# Tuning a minibinder against a histidine kinase helical domain

A histidine gives this target its name: it is the dimerization/phospho-acceptor domain of a histidine kinase from Gammaproteobacteria, the kind of domain in which that residue receives a phosphoryl group.

Target sequence: KLNPNTTRELTPLVSNLNRLVRSERERYDKYPTTLTDLTHSLKTPLAVMQSTLRSLRGENISVDEAEPVMLEQISRISQQIGYYLHRASMRSG

Starting minibinder, three helices and 88 residues long: MSIKDLIKFIEKLIKAIKKIYKFTKKILKIIINIHNNPDPDEVNEEDLDKIDELIRKMFKIIRKLHKEAGDDDDDDLADLFAIFFSLR

Predicted starting complex, target first:
Amino acid sequence: KLNPNTTRELTPLVSNLNRLVRSERERYDKYPTTLTDLTHSLKTPLAVMQSTLRSLRGENISVDEAEPVMLEQISRISQQIGYYLHRASMRSG
Amino acid sequence: MSIKDLIKFIEKLIKAIKKIYKFTKKILKIIINIHNNPDPDEVNEEDLDKIDELIRKMFKIIRKLHKEAGDDDDDDLADLFAIFFSLR
Repeated sequence: KLNPNTTRELTPLVSNLNRLVRSERERYDKYPTTLTDLTHSLKTPLAVMQSTLRSLRGENISVDEAEPVMLEQISRISQQIGYYLHRASMRSG
Repeated sequence: MSIKDLIKFIEKLIKAIKKIYKFTKKILKIIINIHNNPDPDEVNEEDLDKIDELIRKMFKIIRKLHKEAGDDDDDDLADLFAIFFSLR
């Protein structure tokens, strides 16, 4: 079980996520879970990162060519996660 | 499925997303260290192995979440929909 400090930090996040789920259900009565959609959407940038790493190891591209691709995918992942977490926080308050 | 079970599942999703974010930040840190290396032509294979391992861990987390939702197929979104519907 979570300690009291951890529980206090998670309570607004969990409440915001429950509201988000309920709101999406009311708007779009087909695929309600934005968190599940998030995890599916993360597959693409991870696959690009994996392919880029393989190309770098195979010397098909240089570090200078691989770095911007990797940073772009990291930015995509961070934005997707940050967007969902920020969205839940903004609805709470 | 009870409301308590759904809350626990959502808590698992949040923890998994936080782990993915943490691993993404670790990859960024490794890339920054590679960029700051005075010899950019000599990329440390150990750093590449770490990045590969972190990517594999993130895929594993995603697979585990889909498996706990009932299957690895996209049709399992309908099962998650049924779970969230029980909140009503």

All structures and outcomes here were computed, with each design judged at its predicted interface, and none was measured. Each step changed the binder and compared the result with the reference, the best design up to then. The first reference was the starting design, which had no reliable placement on the target.

## Step 1: Lys18Thr/Tyr21Met/Asp52Val

Binder Lys18 and Tyr21 in helix 1 and Asp52 in helix 2 had no assignable contacts. The variant scored below the reference and was dropped. It too lacked a dependable pose, so contacts could not explain the loss.

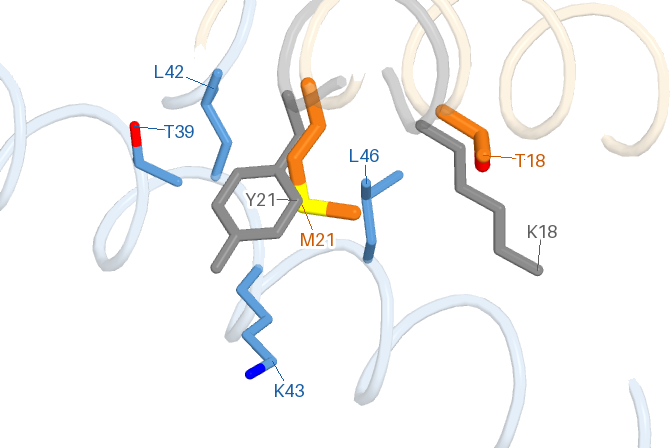
Tyr21Met and Lys18Thr near target Thr39, Leu42, Lys43 and Leu46, with the old binder laid onto the new pose, old side chains in gray, new ones in orange and target residues in blue. Here and below, any dashes link polar atoms that lie close in one sampled model; the description keeps to bonds found in a majority of the models.

## Step 2: Thr24Ile/Phe59Ile/Leu77Arg

One substitution fell in each binder helix, again at residues with no known partners. The variant scored level with the reference, which stayed. Binder Ile24 lay against target Ile74 and Ile77, and Ile59 against target Leu46, while Arg77 found no lasting partner. These plausible hydrophobic pairings brought no net benefit.

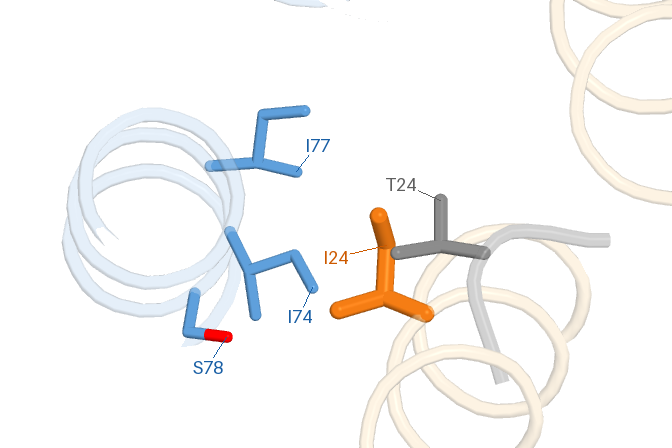
Thr24Ile beside target Ile74, Ile77 and Ser78.

## Step 3: Phe59Asp/Asp74Asn/Ser86Ala

Binder Phe59 sat in helix 2, and Asp74 and Ser86 in loops, none with defined contacts. The result was a large predicted gain and a new reference. Yet Asp59 only grazed target Leu46, and Asn74 and Ala86 made no consistent contact. The substitutions may have acted indirectly, by favoring one docking arrangement, and none could be credited alone.

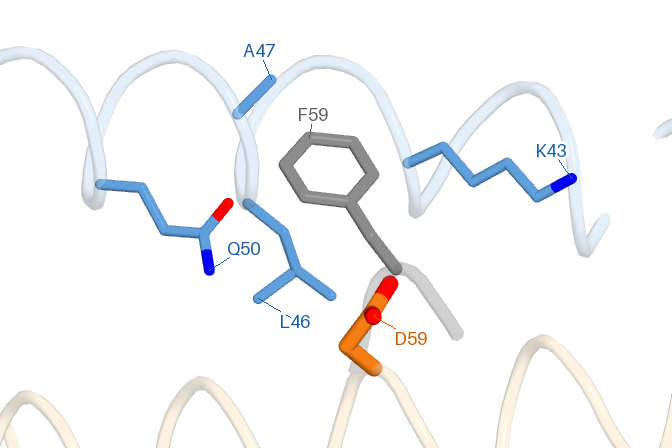
Phe59Asp with target Lys43, Leu46, Ala47 and Gln50.

## Step 4: Asp52Ile/Leu65Trp/Phe81Val

In the binder, Asp52 rested on target Leu53, Leu65 brushed target Leu35 and Thr39, and Phe81 in helix 3 lay against target Tyr84 and Arg87. The variant scored far below the reference and was discarded. It could no longer be placed reliably. Crowding by tryptophan or the loss of the phenylalanine ring could each have contributed.

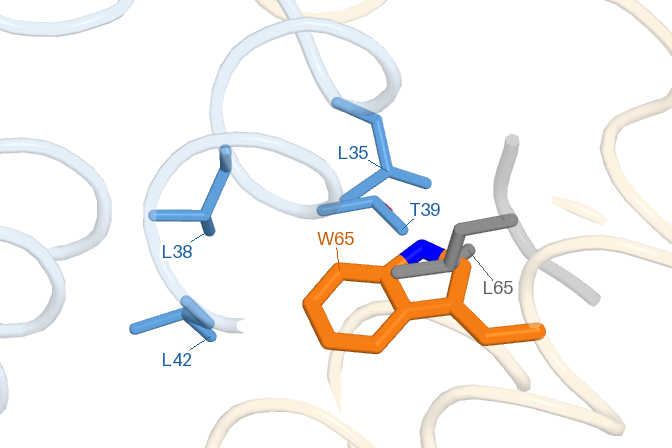
Leu65Trp near target Leu35, Leu38, Thr39 and Leu42.

## Step 5: Asp59Gln

Binder Asp59 made only glancing contact with target Leu46. Glutamine gave a predicted gain and was carried forward. It packed against Leu46 and hydrogen-bonded to target Gln50, although binder Asp75 lost its hydrogen bonds to target Leu35 and Thr36. The longer, neutral side chain probably suited this mixed surface, covering the leucine with its stem and meeting Gln50 with its amide.

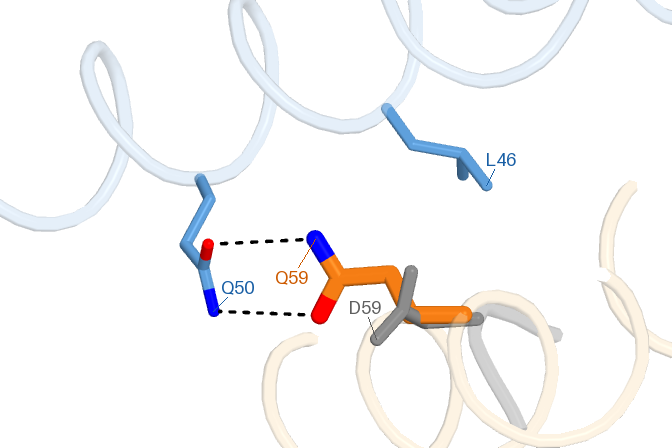
Asp59Gln with target Leu46 and Gln50.

## Step 6: Leu48Val/Ile51Leu/Phe85Gly

Binder Leu48 and Ile51 in helix 2 both touched target Leu53, and Leu48 also met target Arg57 through packing and a backbone hydrogen bond. Binder Phe85 in helix 3 covered target Arg87, Ala88 and Arg91. A large predicted loss left the reference in place. No trustworthy pose remained, perhaps because side chains had been trimmed at both ends of the interface.

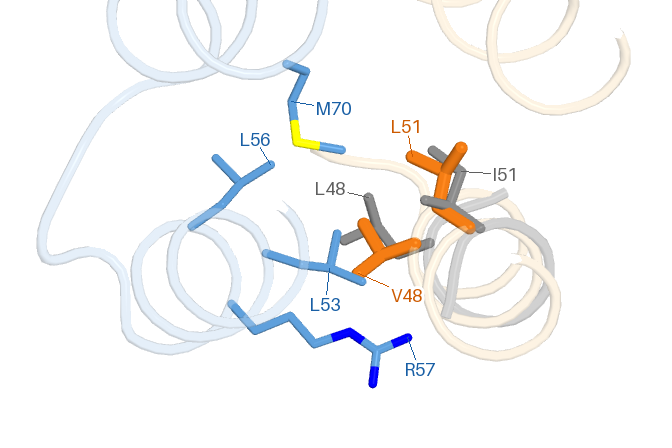
Leu48Val and Ile51Leu, laid onto the earlier pose, near target Leu53, Leu56, Arg57 and Met70.

## Step 7: Lys18Ile/Met58Arg/Ile62Leu

Binder Lys18 leaned on target Leu85. In helix 2, Met58 and Ile62 shared target Leu46, with Ile62 also reaching target Thr39, Leu42 and Lys43. This combination scored far below the reference and was set aside. Its placement became uncertain. Arginine's charge against a leucine was a plausible cause, though it was never tested alone.

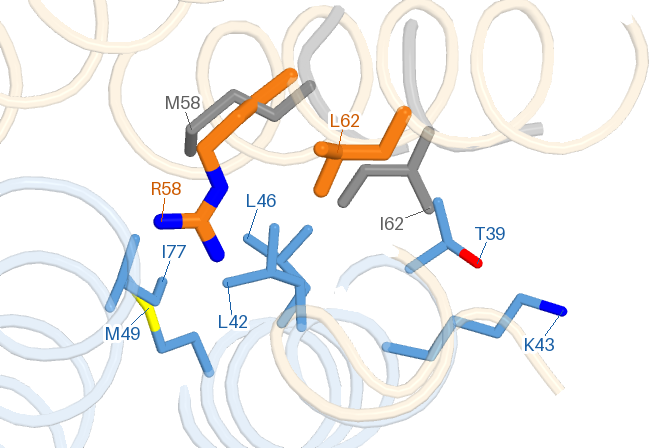
Ile62Leu and Met58Arg, laid onto the earlier pose, near target Thr39, Leu42, Lys43 and Leu46.

## Step 8: Tyr21Gln/Thr24Leu/His66Glu

Binder Tyr21 spanned target Ser78, Ile81 and Leu85, and Thr24 touched target Ile74 and Ile77. Binder His66 in helix 2 hydrogen-bonded to target Thr39 and lay against target His40. The variant scored above the reference and replaced it.

Gln21 kept the Leu85 contact, Leu24 packed on the same isoleucines, and Glu66 stayed on Thr39 while forming a salt bridge with target Lys43. Charge pairing and a more hydrophobic residue at 24 may both have helped.

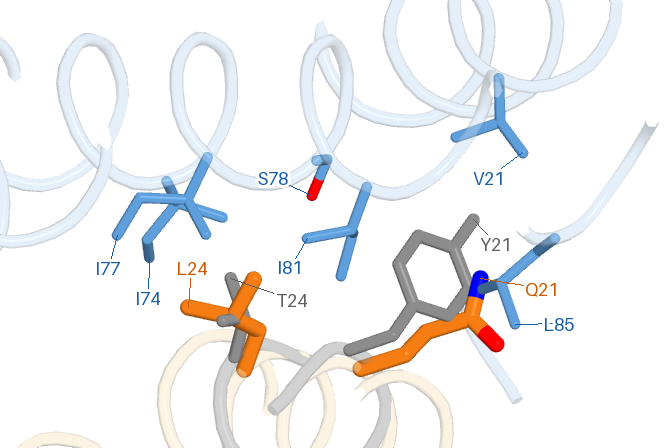
Thr24Leu and Tyr21Gln near target Ile74, Ile77, Ser78, Ile81 and Leu85, with the old binder laid onto the new pose.

## Step 9: His35Lys

Binder His35, at the end of helix 1, packed against and hydrogen-bonded to target Glu67. Lysine made no appreciable predicted difference and was not kept. It formed a salt bridge with the same glutamate, probably trading one adequate polar contact for another.

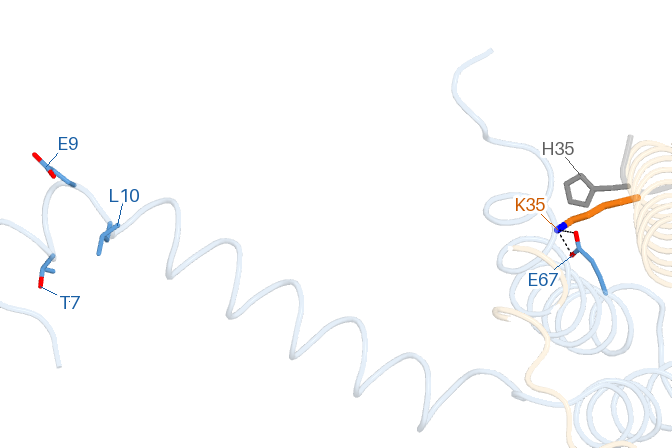
His35Lys with target Glu67 and nearby Thr7, Glu9 and Leu10.

## Step 10: Leu48Val/Asp52Glu/Phe85Gly

Binder Leu48 touched target Leu53, Leu56 and Arg57, Asp52 touched Leu53, and Phe85 lay across target Arg87, Ala88 and Arg91. The outcome was a large predicted loss, and the reference held.

The binder shifted. Val48 retained only Arg57, and Gly85 barely reached target Arg87 and Met90. A new salt bridge from Glu52 to Arg57 apparently could not offset the missing packing.

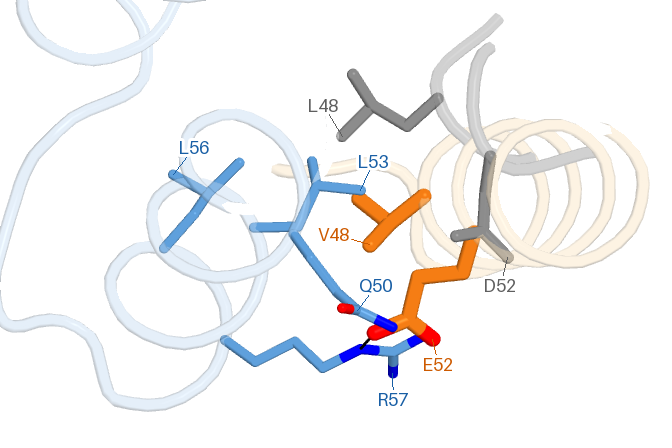
Leu48Val and Asp52Glu with target Gln50, Leu53, Leu56 and Arg57.

## Step 11: Leu24Asn/Ile51Leu/Glu68Ile

Binder Leu24 sat on target Ile74 and Ile77, and Ile51 on target Leu53, while Glu68 in helix 2 had no regular partner. The variant scored on a par with the reference and was not adopted.

In a shifted pose, Asn24 kept both isoleucines and hydrogen-bonded to the Ile74 backbone, Leu51 stayed on Leu53, and Ile68 reached target Leu35. Ile51Leu thus seemed an unlikely cause of the loss in step 6.

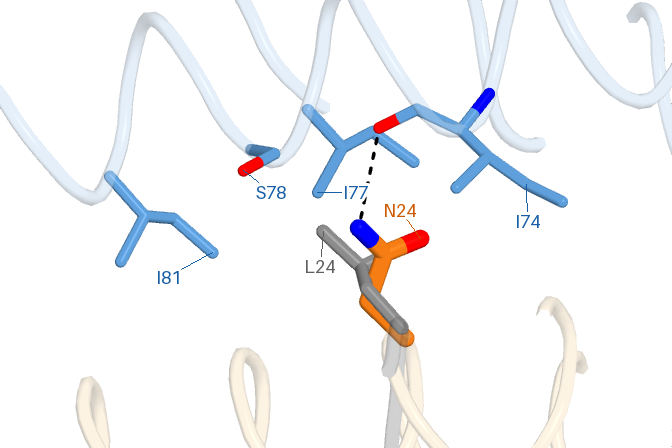
Leu24Asn beside target Ile74, Ile77, Ser78 and Ile81.

## Step 12: Ala78Asp/Leu80Phe/Arg88Glu

In binder helix 3, Ala78 skimmed target Tyr28 and Arg87, and Leu80 had no steady partner. The binder's terminal Arg88 lay near the like charge of target Arg91. Together the substitutions produced a predicted gain and entered the reference.

Asp78 packed on target Thr34 and hydrogen-bonded to the backbone of target Leu35, while binder Phe81 gained target Thr33. Neither Phe80 nor Glu88 held a contact. The new hydrogen bond and relief of charge repulsion were both possible reasons.

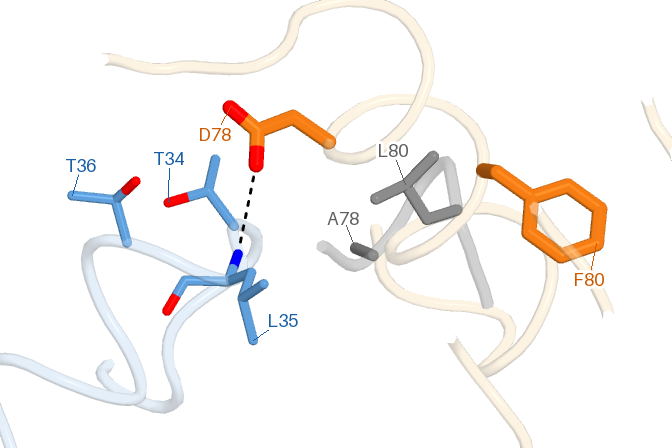
Ala78Asp and Leu80Phe near target Thr34, Leu35 and Thr36, with the old binder laid onto the new pose.

## Step 13: Ile27Asn/Asp52Leu/Phe81Arg

Binder Ile27 in helix 1 touched target Met49, and Asp52 touched target Leu53. Binder Phe81 nestled among target Thr33, Thr34, Leu35, Leu38 and Tyr84. The variant scored far below the reference and went no further. It had no credible pose, possibly because polar groups now faced largely hydrophobic surfaces at 27 and 81.

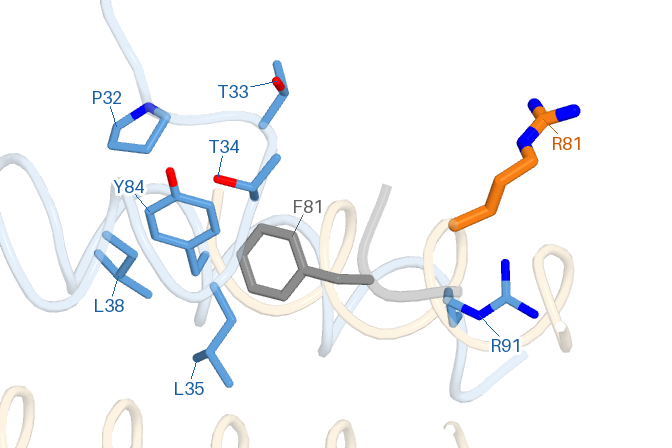
Phe81Arg, laid onto the earlier pose, among target Thr33, Thr34, Leu35, Leu38 and Tyr84.

## Step 14: Asp52Glu/Ile62Val/Leu77Gln

Binder Asp52 contacted target Leu53, Ile62 contacted target Thr39, Leu42 and Lys43, and Leu77 contacted target Leu35. The prediction was essentially unchanged, as was the reference.

Glu52 added a salt bridge to target Arg57, Val62 kept the same partners, and Gln77 let go of Leu35. Gains and losses may have cancelled. Glutamate at 52 looked tolerable, pointing to the other substitutions in step 10.

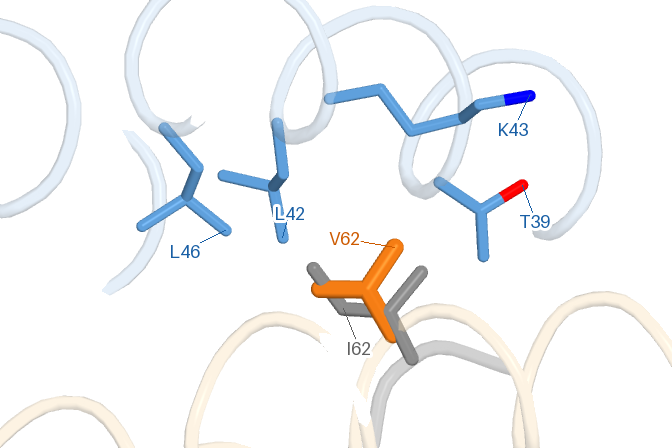
Ile62Val with target Thr39, Leu42, Lys43 and Leu46.

## Step 15: His35Lys/Pro38Ser/Ala82Ser

Binder His35 hydrogen-bonded to target Glu67, Pro38 sat in a loop without a partner, and Ala82 grazed target Thr33. Scoring about even with the reference, the variant was not retained. Lys35 again paired with Glu67, and the serines added no contacts, consistent with peripheral positions.

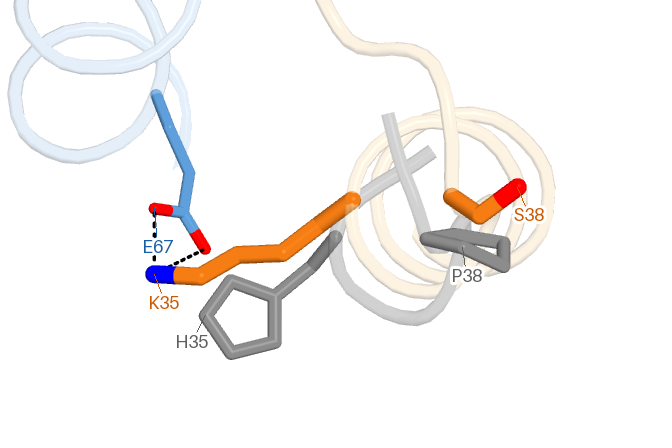
His35Lys and Pro38Ser, shown with target Glu67.

## Step 16: Ile20Val/Asp41Val/Glu45His

Binder Ile20 packed on target Ile81, loop residue Asp41 had no stable contact, and Glu45 formed a salt bridge with target Arg57. There was no clear predicted gain or loss, so the reference stood.

Val20 still reached Ile81, Val41 stayed free, and His45 only brushed Arg57. The salt bridge may have been dispensable because binder Asp49 also paired with that arginine in the reference.

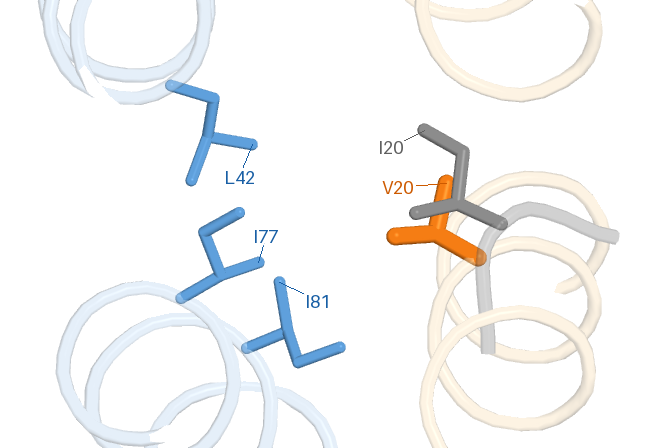
Ile20Val near target Leu42, Ile77 and Ile81.

## Step 17: Leu77Met/Ala82Gln/Phe85Val

In binder helix 3, Leu77 touched target Leu35 and Ala82 grazed target Thr33. Phe85 packed on target Tyr84 and Arg87, with a backbone hydrogen bond to the latter. The variant suffered a large predicted loss and was dropped.

Met77 lost Leu35, Gln82 met the Thr33 backbone and target Ala88, and Val85 touched only Ala88. Since step 14 had tolerated losing the contact at 77, removal of the ring at 85 was a likelier cause.

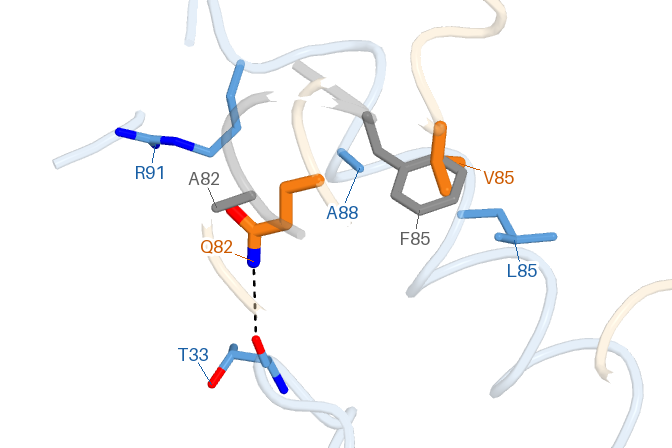
Phe85Val and Ala82Gln near target Thr33, Leu85, Ala88 and Arg91, with the old binder laid onto the new pose.

## Step 18: Phe85Tyr

This substitution added a hydroxyl to binder Phe85, which lay against target Tyr84 and Arg87. It scored far below the reference and was rejected. Tyr85 left both partners for target Thr33, and hydrogen bonds to target Thr36 and Thr39 disappeared elsewhere. Taken with glycine and valine, this suggested a site needing a large ring but unable to accommodate a polar tip.

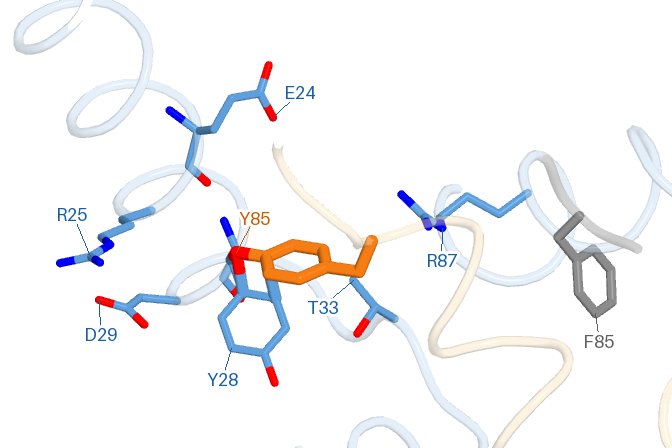
Phe85Tyr near target Tyr28, Asp29, Thr33 and Arg87, with the old binder laid onto the new pose.

## Step 19: Ile62Val

Binder Ile62 packed against target Thr39, Leu42 and Lys43. Valine alone scored much the same, and isoleucine stayed. Val62 kept Thr39 and Leu42 but missed Lys43, suggesting that the smaller branched side chain supplied most of the useful packing.

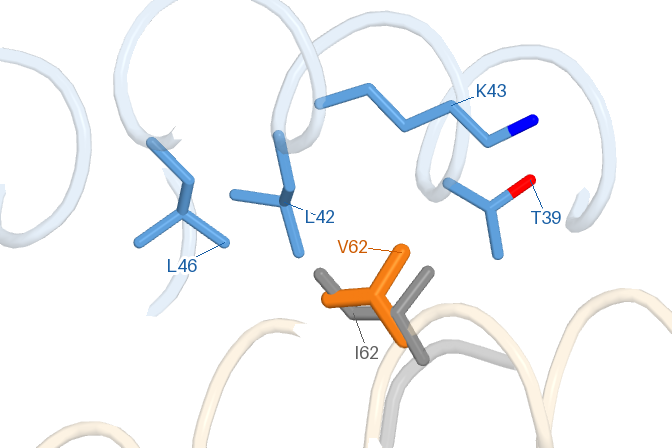
Ile62Val beside target Thr39, Leu42, Lys43 and Leu46.

## What this target wants from a binder

The best design was the reference from step 12, which also carried the substitutions of steps 3, 5 and 8. It scored far above the start and had a confidently predicted interface.

Final sequence: MSIKDLIKFIEKLIKAIKKIQKFLKKILKIIINIHNNPDPDEVNEEDLDKIDELIRKMQKIIRKLEKEAGDDDNDDLDDFFAIFFALE

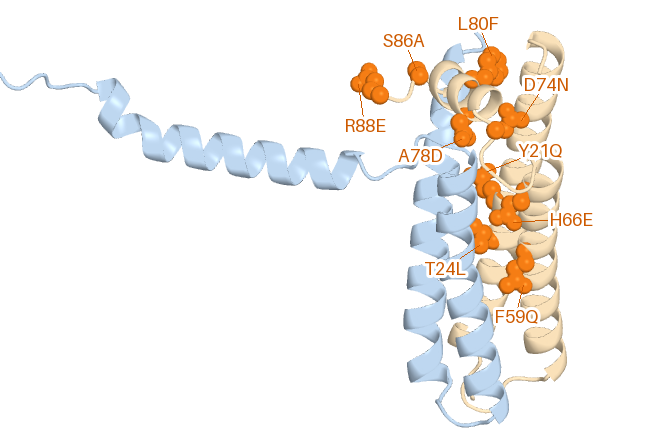
The final complex, with the target in pale blue, the binder in pale orange and side chains that differ from the start as orange spheres.

The predictions favored a long hydrophobic face. Binder Ile17, Ile20, Leu24 and Ile27 covered target Leu85, Ile81, Ile77, Ile74 and Met49, while binder Leu48, Ile51, Met58 and Ile62 followed target Leu53, Leu46 and Leu42. Valine at 20 or 62 and leucine at 51 appeared acceptable.

The clearest preference was for phenylalanine at binder position 85, against target Tyr84 and Arg87. Even tyrosine brought a large predicted loss. Binder Phe81, beside target Leu35, Leu38 and Tyr84, also looked worth preserving, although it was only changed in combination.

Polar residues were favored where they had partners: binder Gln59 with target Gln50 and, on evidence from grouped substitutions, binder Glu66 with target Lys43 and binder Asp78 with the target Leu35 backbone. Histidine and lysine served equally at binder position 35.

The predictions argued against shrinking binder Leu48, placing arginine at 58 or 81, or making 52 hydrophobic, though each was seen only alongside other changes. An extra salt bridge was not enough by itself to improve a design, and the favored binders kept their hydrophobic packing intact.